# Reading mutations in a minibinder for Rnk

The target is the RNA polymerase-binding protein Rnk from Cytophagales, or possibly one domain of it.

Target sequence: MNTLIISRLDYQRLQQWIGRAKTDFNFSNNQTNEILRTVNEATLLDPADMPADVVTMNSRVRLTYPESNHTLEVQLVYPELANIEKKRISIFAPLAVAILGCRQGTLTKMNTPNGTVTIKIEEVIYQPEAAGHMAL

The site on Rnk combines strand residues such as Y65, H70, L72 and K87, helical residues such as N30, E34, I84 and P94, and loops carrying S28, S68 and T112 to N114. The binder is an 87-residue miniprotein with three helices.

Starting binder sequence: SEEEEEEEEEEELLEKLKKLVKRIKRIFYAEKRDNEELLRMNKYFFKLQKRTPKFTENEEMSEVIDEILLLLNFFPEVLRREEEQNQ

Modelled complex:
Amino acid sequence: MNTLIISRLDYQRLQQWIGRAKTDFNFSNNQTNEILRTVNEATLLDPADMPADVVTMNSRVRLTYPESNHTLEVQLVYPELANIEKKRISIFAPLAVAILGCRQGTLTKMNTPNGTVTIKIEEVIYQPEAAGHMAL
Amino acid sequence: SEEEEEEEEEEELLEKLKKLVKRIKRIFYAEKRDNEELLRMNKYFFKLQKRTPKFTENEEMSEVIDEILLLLNFFPEVLRREEEQNQ
Repeated sequence: MNTLIISRLDYQRLQQWIGRAKTDFNFSNNQTNEILRTVNEATLLDPADMPADVVTMNSRVRLTYPESNHTLEVQLVYPELANIEKKRISIFAPLAVAILGCRQGTLTKMNTPNGTVTIKIEEVIYQPEAAGHMAL
Repeated sequence: SEEEEEEEEEEELLEKLKKLVKRIKRIFYAEKRDNEELLRMNKYFFKLQKRTPKFTENEEMSEVIDEILLLLNFFPEVLRREEEQNQ
């Protein structure tokens, strides 16, 4: 039912960051548990086998918010590279958690303090795995 | 006319969104972040977004909305951490 796909490389890196988040940055159990559930329920593939239309770490994606019909482009990055001006969001951001591992064309939901927001994965513009940039 | 009424609504909404992004930026970059005010700004943004679907072709409004969404995305993650500590 949740058919999320995460590369084995991203899985390893996410596990390292989740560990650091708990010990080094005082992240809440709720934040880390959401990421852990997503990662632990996902299908794991080698980077070379990743479908090109899956949102992976370092992917640049176009999203649509159906309720407001607004379109947003973002890149998912590990925390040290987060940068609002470059539209780079951290793996710990609610938006990143909602879209990681999703396929193009699917709908997902993001929980916020003010309610649930529906998001559509409109296009995976850049995927490192598809571009051959697997060592990033 | 309906056309004039829509243009006035579009300008009013854009001005409200511009003021909102400025306020969020001030809170976001302050040395002491007022997380409760950020939550109120997020709620206010949610209300304004109900009015934006009519104006999707307005590029200036779209850029302001992008900026608010990106700032609030950083903000909800930070607020969840600080909310836990402050509760």

Every structure here is computed, and each effect on binding comes from a calculated assessment of the interface rather than an experiment. Each round mutates the parent sequence, meaning the best binder design so far.

## Round 1: T56Y

What does T56Y do in a loop of the binder?

Predicted binding is weaker, so the parent sequence stays. T56 lightly brushes target N69, whereas the larger tyrosine finds no lasting partner. Elsewhere, binder L79 gains contact with target P113 and binder F28 loses target I84. The loop may have no useful place for an aromatic ring.

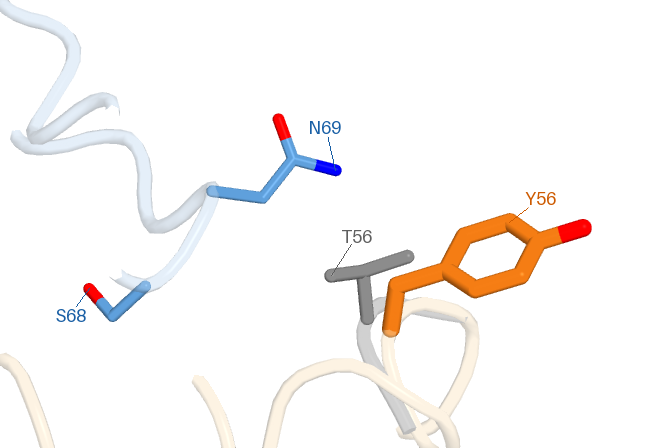
T56Y beside target S68 and N69, with the old side chain gray, the new one orange and target residues blue. Here and below, any dashes link polar atoms that lie close in one sampled model; some don't hold up in repeat predictions, and the text doesn't count them.

## Round 2: F28I, I65Y and Q85Y

How does the binder fare with F28I in helix 1 plus I65Y and Q85Y in helix 3?

It is expected to be a far weaker binder and is dropped. In the parent sequence, F28 rests against target I84, I65 meets target H70, and Q85 has no regular partner. The variant cannot be placed reliably on Rnk, so its contacts are unknown. Tyrosine may crowd the space beside H70, but no mutation can be blamed individually.

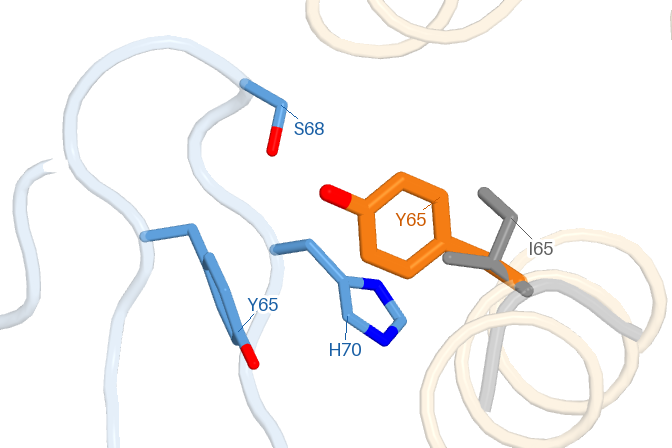
I65Y, overlaid on the parent pose, with target Y65, S68 and H70.

## Round 3: K50P

What follows from K50P in helix 2?

The mutation is predicted to be deleterious and is not kept. Neither residue holds a persistent contact with Rnk, yet binder F28 loses target I84. Proline lacks the backbone NH that a helix uses for hydrogen bonding, so the cost plausibly comes from distorting the binder itself.

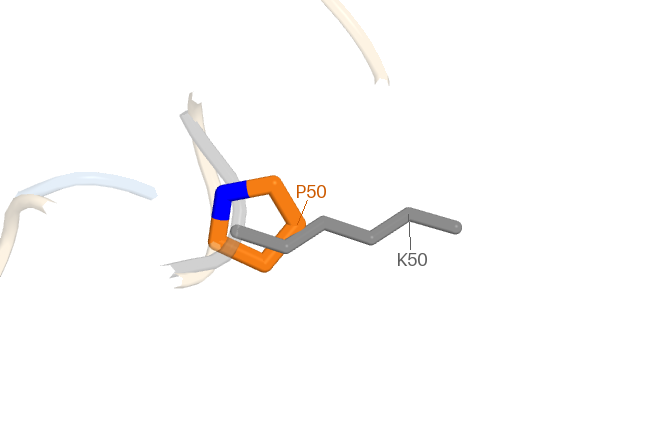
K50P, with no target residue near enough to be drawn.

## Round 4: Q49F and E77M

What happens when Q49F in helix 2 is paired with E77M in helix 3?

The modelled interaction gets much stronger, and this variant becomes the parent sequence. Q49 only grazes target S68, but F49 lies against Y65, S68 and H70, with its backbone hydrogen bonding to S68. E77 skims target F27, S90 and A93, while M77 has no stable partner.

The binder also shifts: its N42 and K43 reach target P113, the K43 backbone hydrogen bonds to target N114, and F28 leaves target I84. A phenyl ring among the target's aromatic side chains is an attractive explanation, although removing the glutamate's charge may also help.

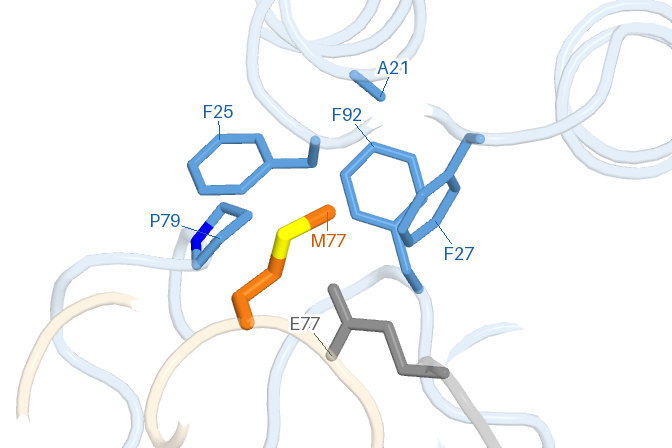
E77M, with the earlier binder overlaid on the variant's pose, near target A21, F25, F27, P79 and F92.

## Round 5: L70F

How does L70F in helix 3 affect binding?

Predicted binding is weaker, and leucine stays. L70 sits against target I84 and K87. Phenylalanine keeps K87 but trades I84 for the strand residues L72, V74 and I89, while binder P76 loses target F27. Touching more residues need not mean fitting better, and leucine's shape probably suits this space.

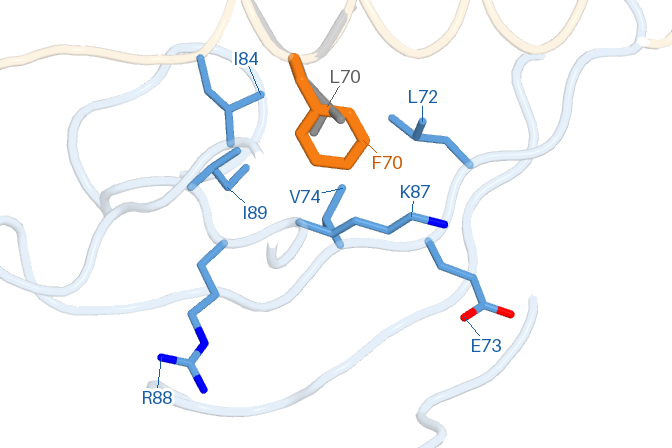
L70F among target L72, V74, I84, K87 and I89.

## Round 6: K43N, K50Q and R81K

What is the effect of K43N and K50Q in helix 2 together with R81K in helix 3?

The set is predicted to be deleterious and is discarded. N43 still meets target N114 but lacks the backbone hydrogen bond to it and the P113 contact that K43 makes. Binder N42 and F46 also lose target P113 and T112, respectively. Position 50 stays marginally in touch with target S68, and K81 just reaches target N26. A looser hold on the loop around P113 is the likeliest cause, though the mutations are not separated.

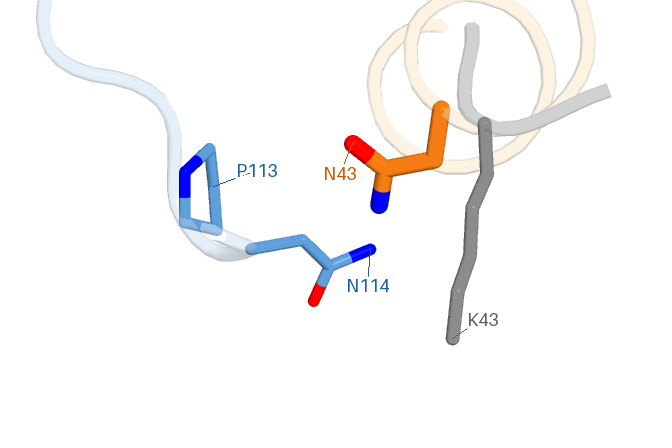
K43N next to target P113 and N114.

## Round 7: L69P and F74H

What do L69P and F74H do in helix 3?

The modelled interaction gets far weaker, leaving the parent sequence in place. L69 normally lies against target Y65 and L72, and F74 against target A82, N83 and I84. No trustworthy bound arrangement emerges for the variant. A proline within this interface helix probably disrupts it, although the histidine's share is unknown.

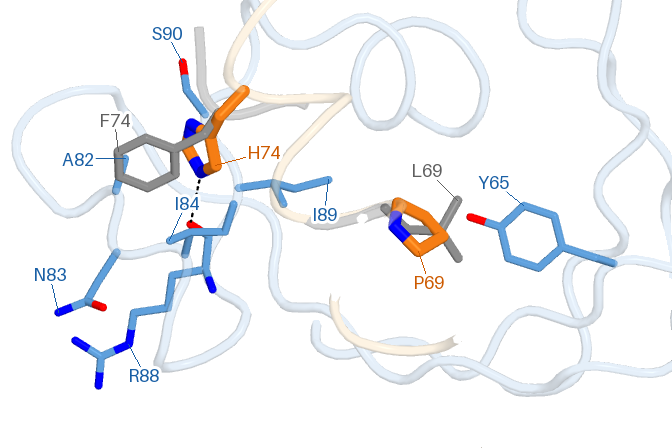
L69P and F74H with target Y65, A82, N83, I84 and R88 to S90.

## Round 8: P76M

What comes of P76M, further along helix 3?

Predicted binding is stronger, and M76 joins the parent sequence. P76 contacts target F27, whereas methionine reaches P94, T112 and P113. As the binder resettles, its N42 hydrogen bonds to target N114, D66 leans on target K87, and M77 meets target A93. Binder N42 and K43 give up P113, and K43 loses its backbone bond to N114.

A flexible, nonpolar side chain suits the target's proline rings, and removing the binder's proline may also steady the helix.

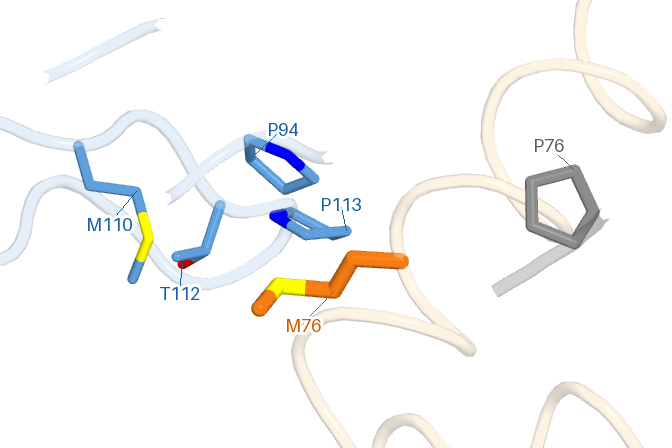
P76M, with the earlier binder overlaid on the variant's pose, beside target P94, M110, T112 and P113.

## Round 9: F49H, L71P and E84Q

How does the design respond to F49H in helix 2 with L71P and E84Q in helix 3?

It is expected to be a much weaker binder, so none is kept. H49 hydrogen bonds to target S68 and retains H70 but loses Y65. E84 hydrogen bonds to target S28 and the backbone of N29 and N30, whereas Q84 merely rests against S28. P71 contacts target I84 more fully than leucine does, but binder L70 slips from I84 to target L72. Lost aromatic contact, lost hydrogen bonds and a strained helix could all contribute.

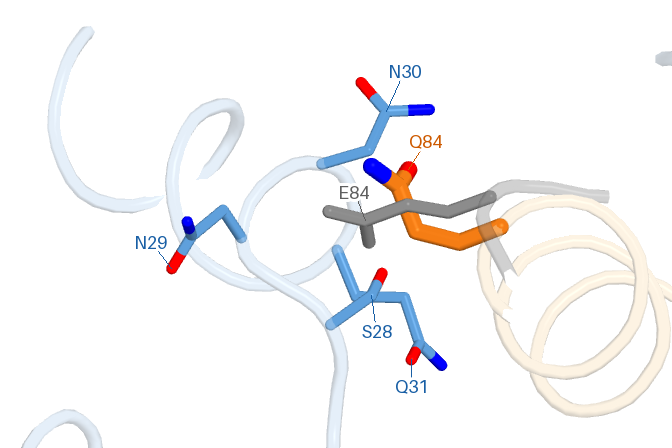
E84Q beside target S28, N29, N30 and Q31.

## Round 10: F74R and R80H

Where do F74R and R80H, both in helix 3, leave the design?

The pair is predicted to be neutral and is not adopted. R74 contacts target I84 as phenylalanine does, and binder L71 now settles there too. H80 gives up arginine's salt bridge to target E34 and only skims S28 and Q31. Either that bridge contributes little or the other changes offset its loss.

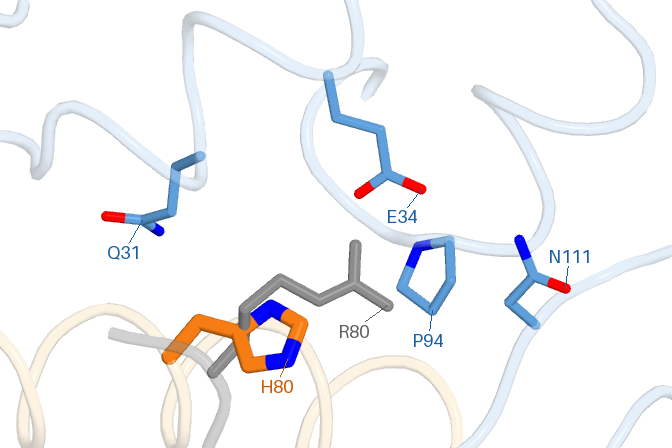
R80H with target Q31, E34, P94 and N111.

## Round 11: V21R, N42S and K50P

What results from V21R in helix 1 alongside N42S and K50P in helix 2?

The modelled interaction gets weaker, and the parent sequence stands. Position 21 engages Rnk in neither form, S42 preserves the hydrogen bond to target N114, and P50 only brushes target E67 and S68. These contacts explain little. Proline is the natural suspect, since K50P alone is predicted to be deleterious in round 3.

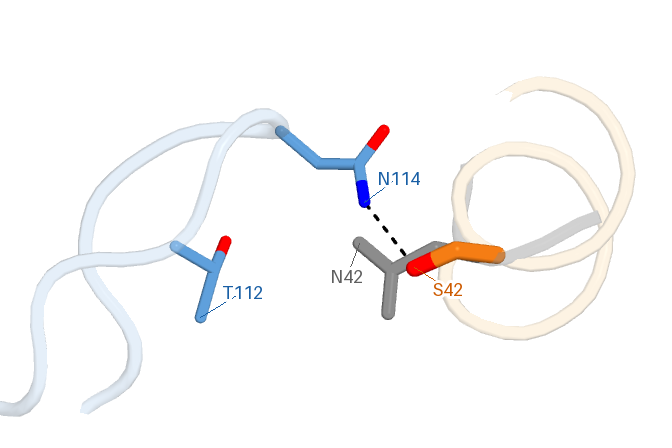
N42S near target T112 and N114.

## Round 12: F46W

What does F46W in helix 2 change?

Predicted binding is about the same, so F46 remains. Tryptophan keeps the contact with target V117 and extends to target Y65. There appears to be room for a larger ring, but no clear reward for filling it.

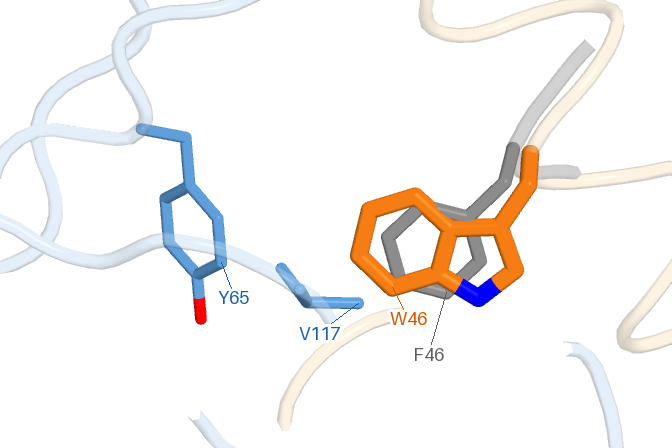
F46W with target Y65 and V117.

## Round 13: R80K

How does R80K in helix 3 compare with the parent sequence?

It is predicted to be neutral, and arginine is retained. Lysine preserves the salt bridge to target E34 and adds contact with N30, while binder L69 loses target L72. Either long, positive side chain seems to serve here.

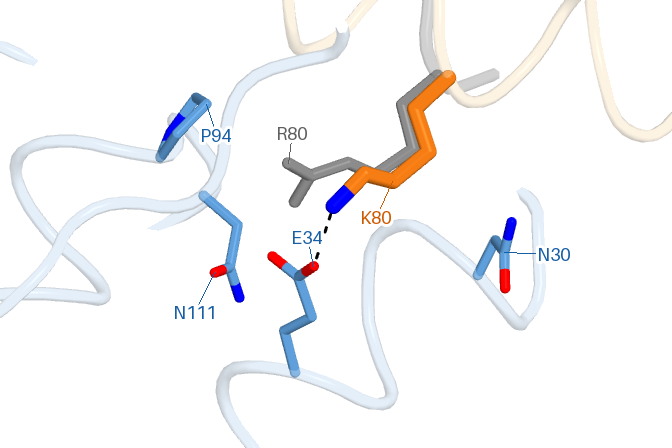
R80K near target N30, E34, P94 and N111.

## Round 14: P53S, E67Y and F74K

What happens with P53S in helix 2 plus E67Y and F74K in helix 3?

Predicted binding is stronger, and all three enter the parent sequence. S53 contacts target S68 just as proline does. Binder E67 has no lasting partner, but Y67 lies against target I84, which K74 now only grazes. Binder L69 loses target L72.

Tyrosine may take over from F74 in covering the nonpolar I84, and serine may relax helix 2, but their separate effects are unknown.

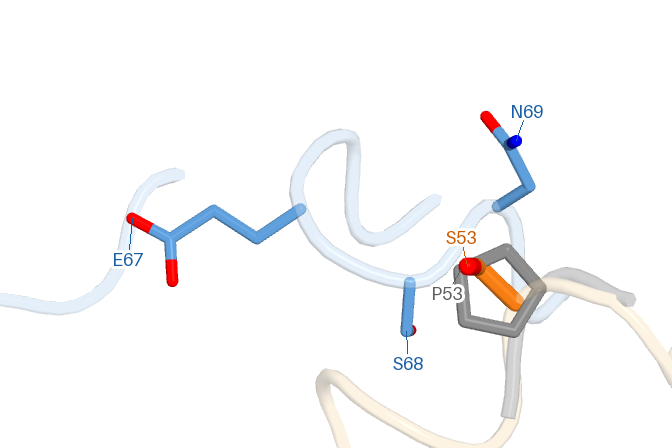
P53S beside target E67, S68 and N69.

## Round 15: N73Q

What is the consequence of N73Q in helix 3?

The modelled interaction is essentially unchanged, so N73 stays. Both amides touch target L95 and hydrogen bond to its backbone, suggesting that the extra length is accommodated. A new salt bridge between binder E63 and target K87 brings no evident net gain.

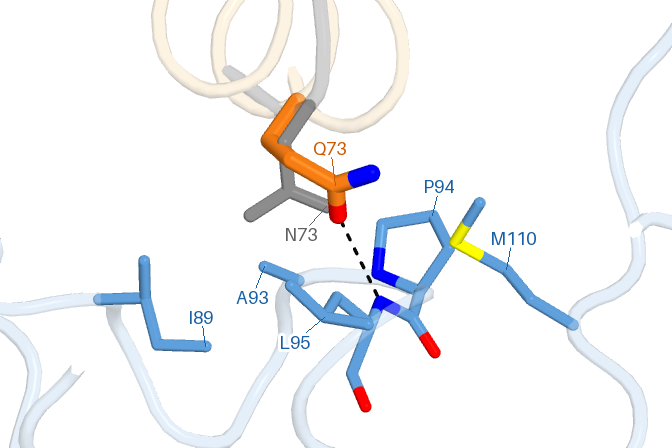
N73Q among target I89, A93, P94, L95 and M110.

## Round 16: K43M, I65E and L71N

How do K43M in helix 2 and I65E and L71N in helix 3 play out?

Together they are predicted to be strongly deleterious and are rejected. Position 43 remains in faint contact with target N114. Binder I65 rests on target H70, whereas E65 meets target Y65, and N71 largely loses leucine's contact with target I84. The binder shifts, separating its Y67 from I84, loosening D66 against target K87 and breaking the M77 backbone bond to target Q31. Placing polar groups at these two nonpolar contacts probably explains much of the loss.

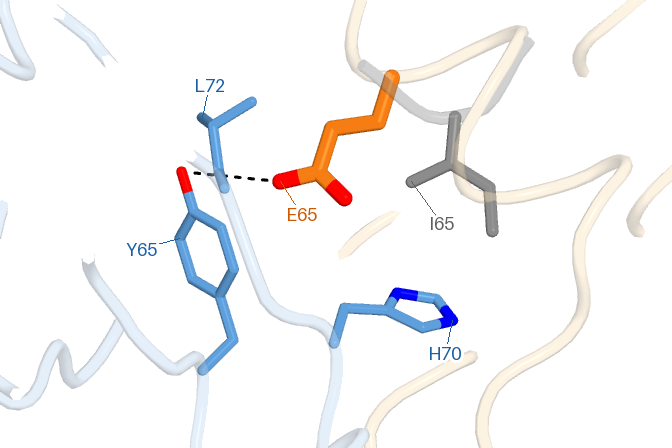
I65E with target Y65, H70 and L72.

## What Rnk wants from a binder

The best design comes from round 14 and carries Q49F, P53S, E67Y, F74K, P76M and E77M. It is expected to be a far stronger binder than the starting design.

Final binder sequence: SEEEEEEEEEEELLEKLKKLVKRIKRIFYAEKRDNEELLRMNKYFFKLFKRTSKFTENEEMSEVIDYILLLLNKFMMVLRREEEQNQ

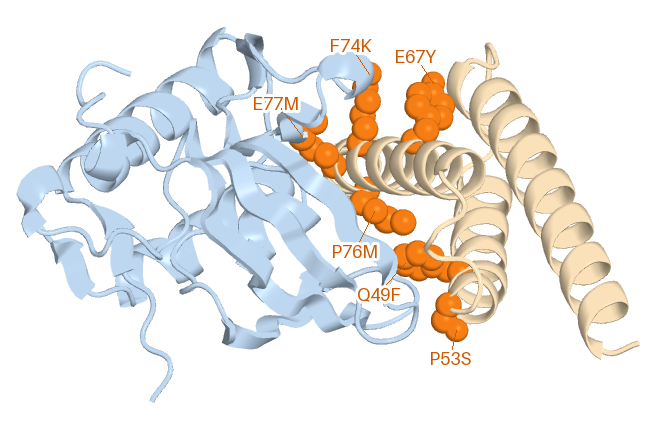
The final complex, with the target pale blue, the binder pale orange and side chains that differ from the start as orange spheres.

The predictions favor nonpolar side chains along helices 2 and 3. Binder F49, I65 and L69 cover the target's Y65 and H70 patch, while Y67, L70 and L71 gather around target I84. Flexible M76 spans target P94 and P113, M77 meets target F92 and A93, and either phenylalanine or tryptophan at 46 covers target V117. Of the adopted mutations, only P76M is tested alone.

Polar contacts complete the modelled interface. Binder D66 pairs with target H70 and K87, N42 with target N114, an amide at 73 with the backbone of target L95, and acidic E84 with target S28 to N30. Arginine or lysine at 80 reaches target E34, although that bridge may be dispensable, and position 74 need not be aromatic.

The predictions disfavor proline at binder position 50, tyrosine at 56 and phenylalanine at 70. With less certainty, because the mutations come in groups, they also argue against proline at 69 or 71, polar replacements at 49, 65 or 71, a bulky ring at 65, and removing the charge at 84.